Scientist: The target is MliC, a membrane-bound inhibitor of c-type lysozyme from Parasphingopyxis: MRSMAIATTFLALGACSGGSTTDTAEPDTAGPGTDIVAPETHEAIPQAFQGRWDFTEDTCADPGSEMRLDIEADRISYYESSATPETITQTGPGALTVDHRFSGEGEEWTETLAYSLSEDGERLTVTSPDGSMSVRMRCPA

The starting binder is a nanobody, numbered sequentially along its chain: EVQLVESGGGLVQAGGSLRLSCVASGIISSKRPLAWYRQPPGNERDWVATIAGIHTKYADSVKGRFTVSRDNAKNTLYLQMNSLEPEDTATYYCWDLIRRIWGQGTLVTVSS

What does the site look like?

Colleague: All structures and binding outcomes here are computed, not measured. The target offers acidic D58, D62 and E66 beside hydrophobic F55, M67 and Y79. The nanobody's CDR1 meets D62, E66 and M67, while CDR2 gathers around F55. CDR3 reaches E66, M67, Y79, E111 and S132, and framework residues contact D130, S132 and M133.

Scientist: Does the replacement I98→V in CDR3 favour or disfavour binding?

Colleague: Neither, by prediction, so the starting design remains the running best. Isoleucine rests against the target's E66 and Y79. Valine, a carbon shorter but similarly branched, keeps only Y79, while binder L97 picks up the target's S134.

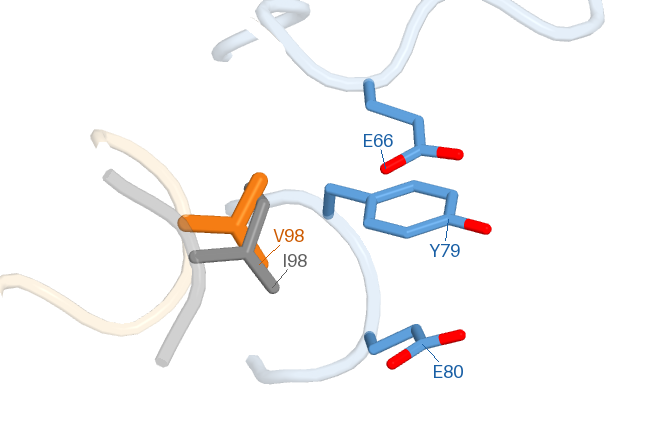
I98→V near the target's E66, Y79 and E80, with the old side chain gray, the new one orange and target residues blue. Throughout, dashed lines are the polar contacts of just the one model drawn; the text follows the consensus of the predictions, so the two can differ.

Scientist: How would you rate L97→M, also in CDR3?

Colleague: It helps predicted binding, and this mutant becomes the running best. Both side chains lie against the target's M67. Flexible, unbranched methionine may fit that hydrophobic neighbour more closely, though no new partner explains the gain.

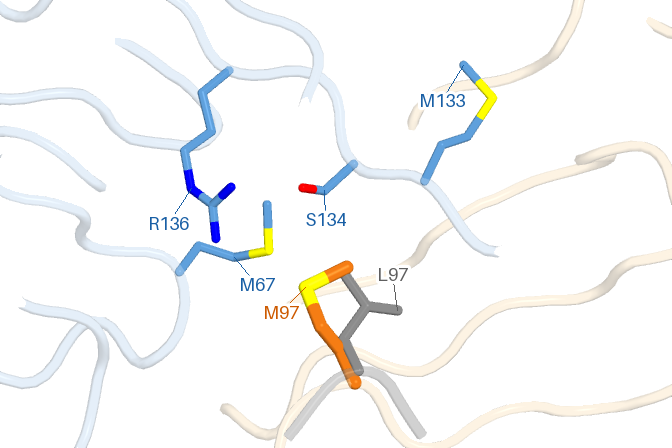
L97→M with the target's M67, M133, S134 and R136.

Scientist: Do P33→L in CDR1 and A52→L in CDR2 reduce affinity?

Colleague: Yes, predicted affinity falls sharply, and both are dropped. Proline sits against the target's E66 and M67, and alanine against F55, but the mutant has no reliable placement. Leucine may crowd either spot, although the two effects can't be separated.

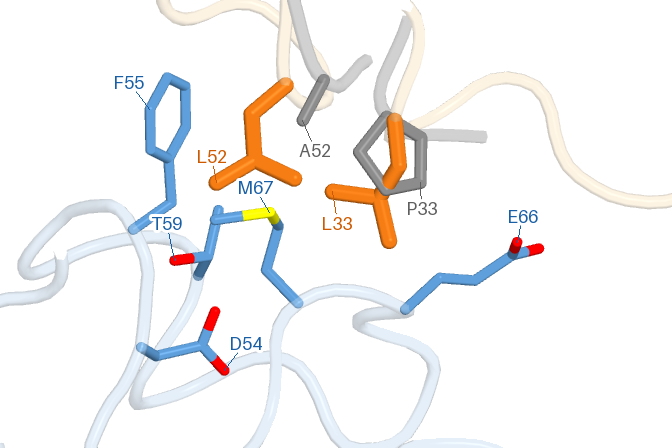
P33→L and A52→L overlaid on the earlier pose, with the target's F55, E66 and M67.

Scientist: Should T50→V in CDR2 go into affinity maturation?

Colleague: No, it is predicted to undermine binding badly. Threonine contacts the target's F55, and with valine the complex becomes uncertain. The two are almost the same size, so the hydroxyl may matter, though it shows no hydrogen bond to the target.

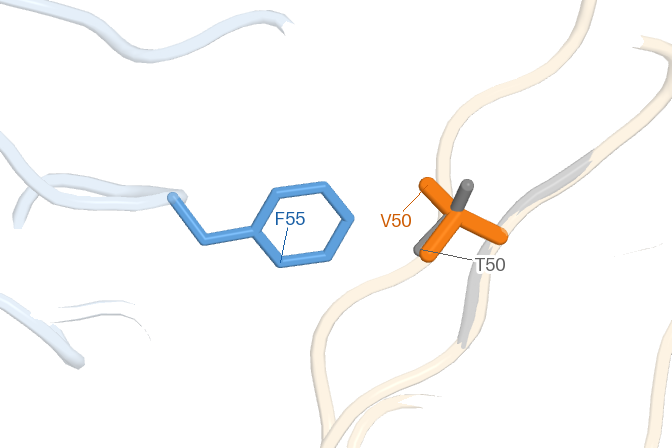
T50→V overlaid on the earlier pose, beside the target's F55.

Scientist: What do K31→D and P33→S in CDR1, with R99→H in CDR3, do to target engagement?

Colleague: Probably much weaker engagement, with no dependable binding arrangement predicted, so none is kept. K31 forms a salt bridge with the target's D62 and touches E66, and aspartate would plausibly repel both. Serine also gives up proline's rigid ring against E66 and M67, while binder R99 has no lasting contact. Any of them could contribute.

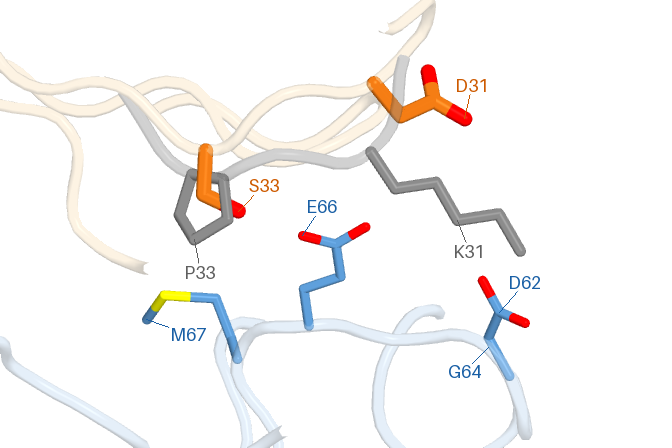
K31→D and P33→S overlaid on the earlier pose, with the target's D62, E66 and M67.

Scientist: Does the nanobody bind better with K31→N and I98→W?

Colleague: No, far worse in the prediction, and we leave both out. The mutant doesn't settle convincingly on the target. Asparagine has no charge to pair with the target's D62, and tryptophan may be too bulky beside E66 and Y79.

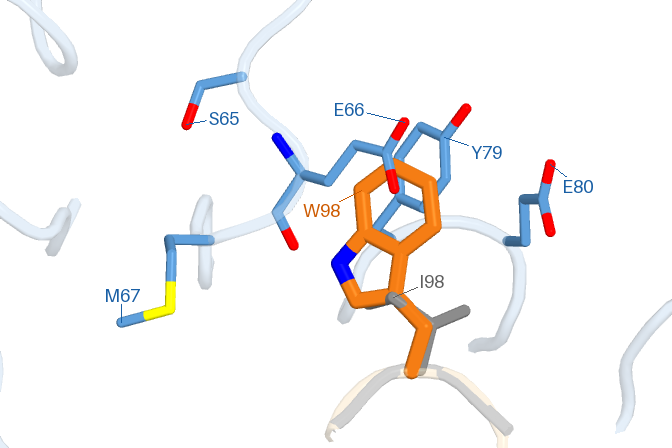
I98→W overlaid on the earlier pose, near the target's E66, M67 and Y79.

Scientist: Would I51→T and I54→G in CDR2 favour or disfavour binding?

Colleague: They favour predicted binding, and both join the running best. Neither isoleucine has a steady target contact, nor does the glycine, and threonine only grazes the target's F55. However, binder H55 gains a hydrogen bond to the target's D58 while losing touch with T59. The pair may work indirectly, by letting the loop adjust.

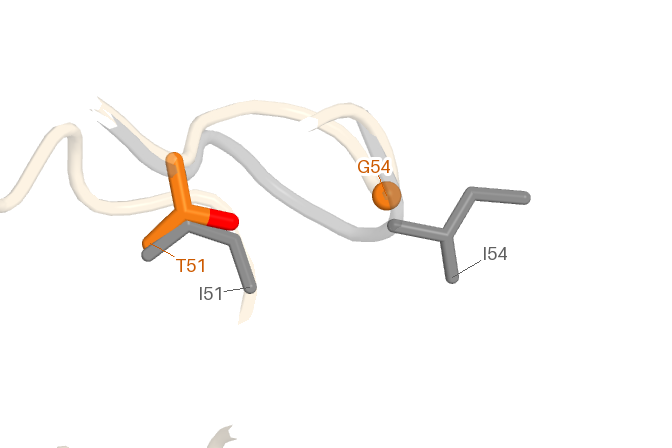
I51→T and I54→G, with no target residue close enough to be drawn.

Scientist: Rate T51→R and H55→K in CDR2, together with I98→F.

Colleague: They hurt predicted binding greatly and are discarded. Binder H55 lies along the target's F55, T56 and D58, and lysine lacks its ring. Arginine adds bulk where threonine only brushes F55, and phenylalanine enlarges the residue facing E66 and Y79. With no trustworthy structure for the mutant, the cause stays open.

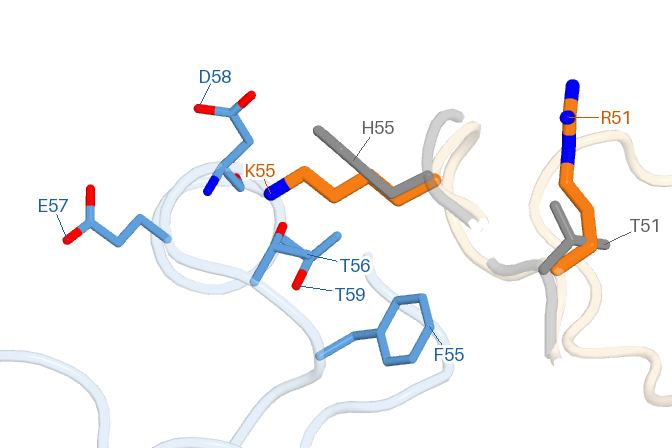
H55→K and T51→R overlaid on the earlier pose, with the target's F55, T56 and D58.

Scientist: Does K57→Y in CDR2 lower affinity?

Colleague: Yes, predicted affinity drops steeply, so lysine stays. It lies against the target's F55 and hydrogen-bonds to that residue's backbone, whereas the tyrosine mutant finds no clear placement. A rigid ring may fit poorly where a slender chain with a polar tip can reach the backbone.

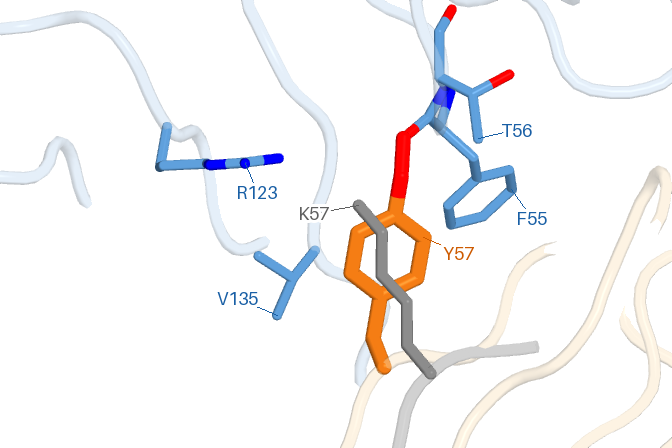
K57→Y with the target's F55, T56, R123 and V135.

Scientist: Are K31→L and I98→S worth taking into maturation?

Colleague: No, they are expected to weaken binding severely, and the modelled complex is unreliable. Leucine cannot make the salt bridge to the target's D62, and serine offers little hydrophobic surface to Y79. Either loss could be responsible.

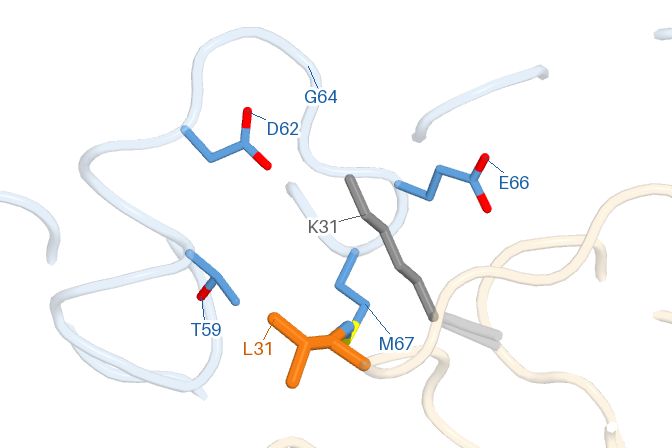
K31→L with the target's D62, G64 and E66.

Scientist: Predict the consequence of I98→L and R100→M, both in CDR3.

Colleague: Engagement is predicted to be much weaker, so neither goes forward. In the running best, R100 pairs with the target's E111 and hydrogen-bonds to S128, which methionine cannot reproduce. Leucine also moves the branch point of the side chain facing E66 and Y79. The mutant's placement is too uncertain to show new contacts.

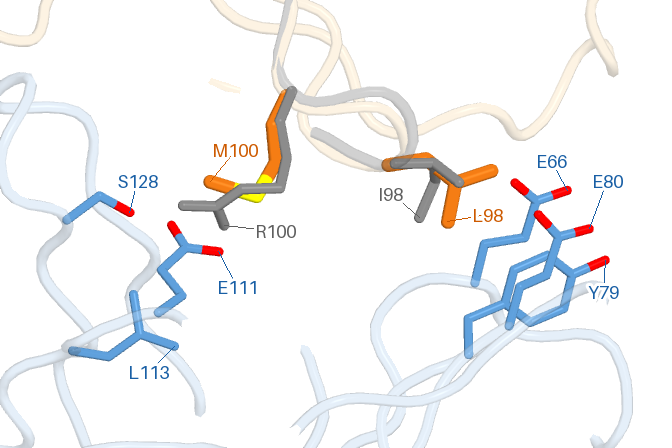
R100→M and I98→L overlaid on the earlier pose, with the target's E66, Y79, E111 and S128.

Scientist: Is binding better with K57→F and R99→Y?

Colleague: No, it is computed to be far worse, with no convincing complex, and both are set aside. Binder R99 has no steady partner, while phenylalanine cannot supply K57's hydrogen bond to the target's F55 backbone. Given the tyrosine result, I suspect the ring at 57, though this mutant doesn't isolate it.

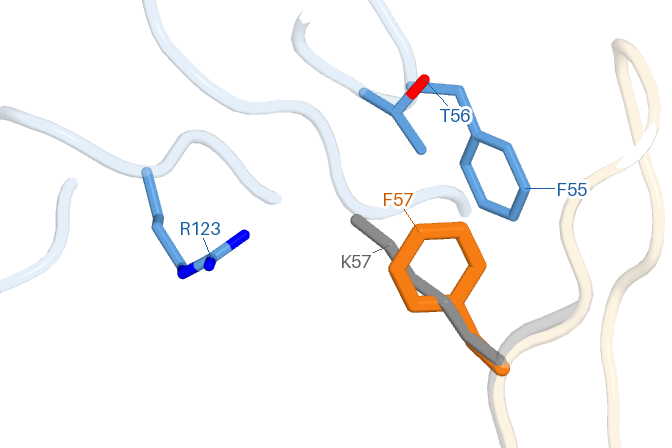
K57→F overlaid on the earlier pose, with the target's F55, T56 and R123.

Scientist: Comment on H55→Y combined with I98→L.

Colleague: The pair strongly disfavours predicted binding, so the running best stands. Tyrosine keeps histidine's contacts with the target's F55, T56 and D58, including the D58 hydrogen bond, and adds T59. Leucine keeps Y79 but loses E66. That casts suspicion on leucine, yet valine loses E66 harmlessly, so the contacts don't explain the size of the drop.

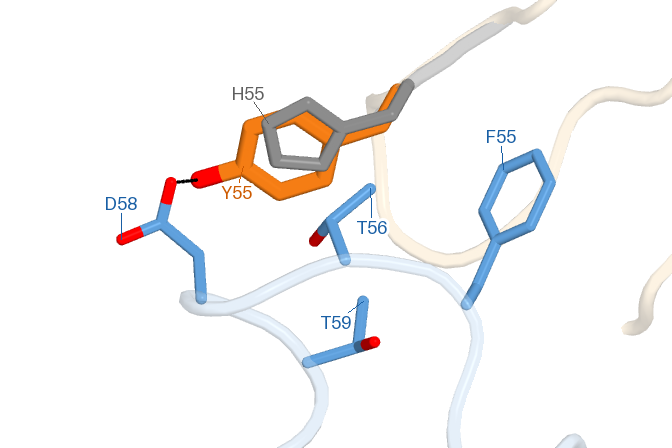
H55→Y with the target's F55, T56, D58 and T59.

Scientist: Do S29→R and P33→Y in CDR1, plus K57→M, help or hurt?

Colleague: They hurt heavily in the prediction, which gives no settled arrangement, and none is retained. Arginine displaces a serine that hydrogen-bonds to the target's E66, tyrosine may crowd E66 and M67, and methionine lacks lysine's polar tip for the F55 backbone. Blame can't be assigned to one.

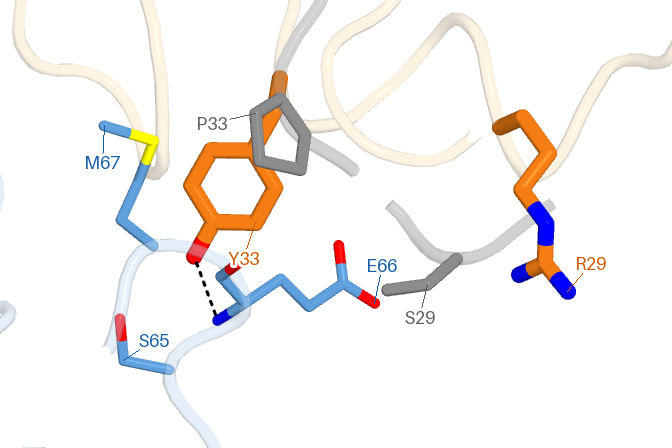
P33→Y and S29→R with the target's S65, E66 and M67.

Scientist: Does S29→K cost any affinity?

Colleague: No, predicted affinity holds steady, and the running best is unchanged. Lysine turns serine's hydrogen bond with the target's E66 into a salt bridge and hydrogen-bonds to Y79, while binder A52 gains contact with M67. But binder K31 loses both D62 and E66, so the gains and losses may cancel.

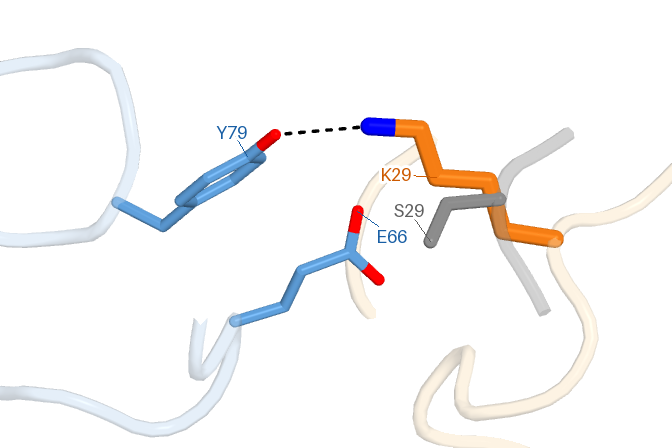
S29→K with the target's E66 and Y79.

Scientist: Should K31→R, H55→Y and K57→Q go into maturation together?

Colleague: Yes, they boost predicted binding, and this mutant becomes the running best. Arginine keeps the target's D62 salt bridge and E66 contact, and its broader head also touches G64 and hydrogen-bonds to its backbone. Tyrosine retains histidine's contacts and adds T59. Glutamine stays against F55 but moves the backbone hydrogen bond to V135. The credit belongs to the set, though tyrosine's presence here strengthens the suspicion against leucine at 98.

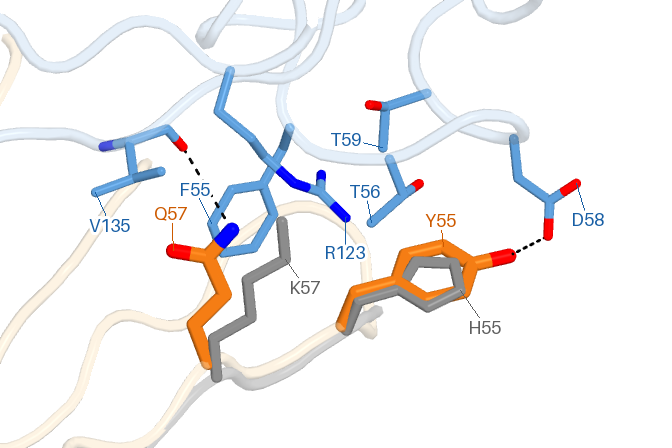
H55→Y and K57→Q with the target's F55, D58, T59 and V135.

Scientist: What happens to engagement with Y55→H and T56→R in the binder's CDR2, plus I98→N?

Colleague: It is predicted to weaken greatly, so all are dropped. Histidine loses the target's T59 and the D58 hydrogen bond, and binder Q57 loses its bond to V135. Arginine, like threonine, only skims F55. Asparagine gives up Y79 for hydrogen bonds to E66 and its backbone, and binder R100 gains one to S128. The new polar contacts apparently don't make up for the losses.

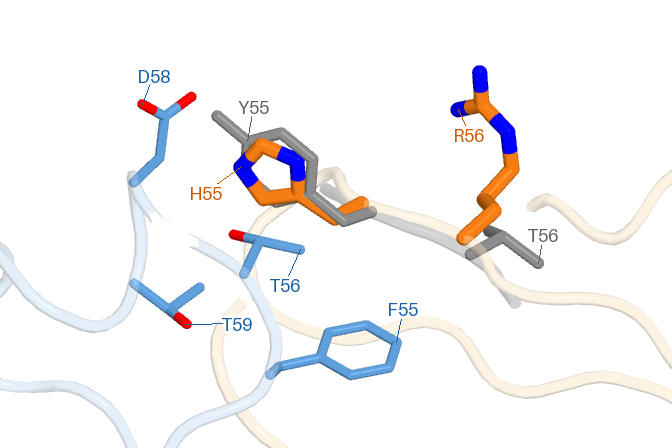
Binder replacements Y55→H and T56→R with the target's F55, T56, D58 and T59.

Scientist: Does it bind better with R31→T, and W95→N and I98→R in CDR3?

Colleague: No, predicted binding is much worse, and none is adopted. The nanobody shifts on the target. Threonine hydrogen-bonds to the target's E66 but loses D62 and G64, and asparagine hardly reaches S132, where tryptophan rests. R98 keeps Y79 and forms salt bridges with E80 and E105, and binder A52 gains M67, but binder R32 loses its E66 salt bridge. New charge pairs seem not to compensate for disturbing the existing ones.

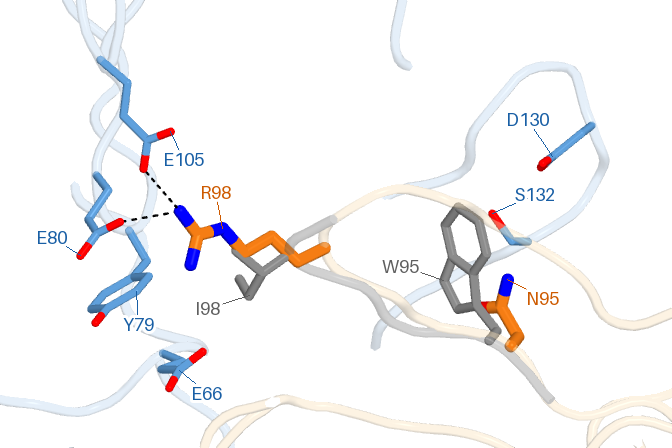
I98→R and W95→N with the target's Y79, E80, E105 and S132.

Scientist: Which design is best overall?

Colleague: The one carrying K31→R, I51→T, I54→G, H55→Y, K57→Q and L97→M. It is predicted to bind far better than the start, with a confidently modelled interface.

Its sequence is: EVQLVESGGGLVQAGGSLRLSCVASGIISSRRPLAWYRQPPGNERDWVATTAGGYTQYADSVKGRFTVSRDNAKNTLYLQMNSLEPEDTATYYCWDMIRRIWGQGTLVTVSS

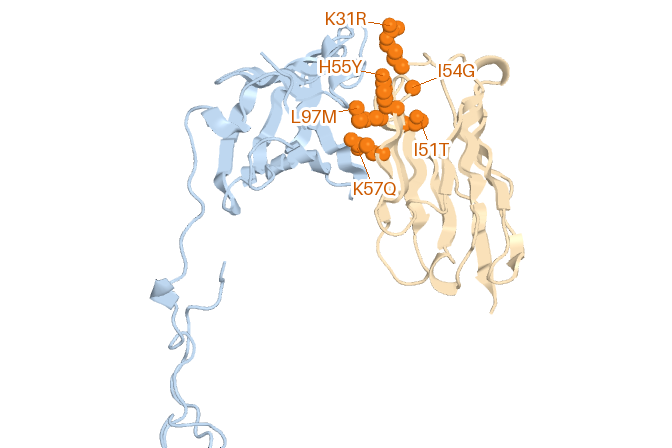
The final complex, with the target pale blue, the binder pale orange and side chains that differ from the start as orange spheres.

Scientist: So what does this target want from a binder?

Colleague: The predictions favour positive charges at binder positions 31, 32 and 100, facing the target's D62, E66 and E111. Around the target's F55, they favour the binder's small T50 and A52, a ring at 55 that can hydrogen-bond to D58, and a flexible chain with a polar tip at 57, helped by the T51 and G54 pair.

They also favour methionine at 97 and proline at 33 against the target's M67, and isoleucine or valine at 98 against Y79. Binder Y37, W47, W95 and W102 provide aromatic cover for the target's D130, S132 and M133.

The clearest things to avoid are valine at 50 and an aromatic ring at 57. Mutants that remove the charge at 31 or 100, replace P33, or put anything but isoleucine or valine at 98 also fare badly in prediction, though always alongside other replacements.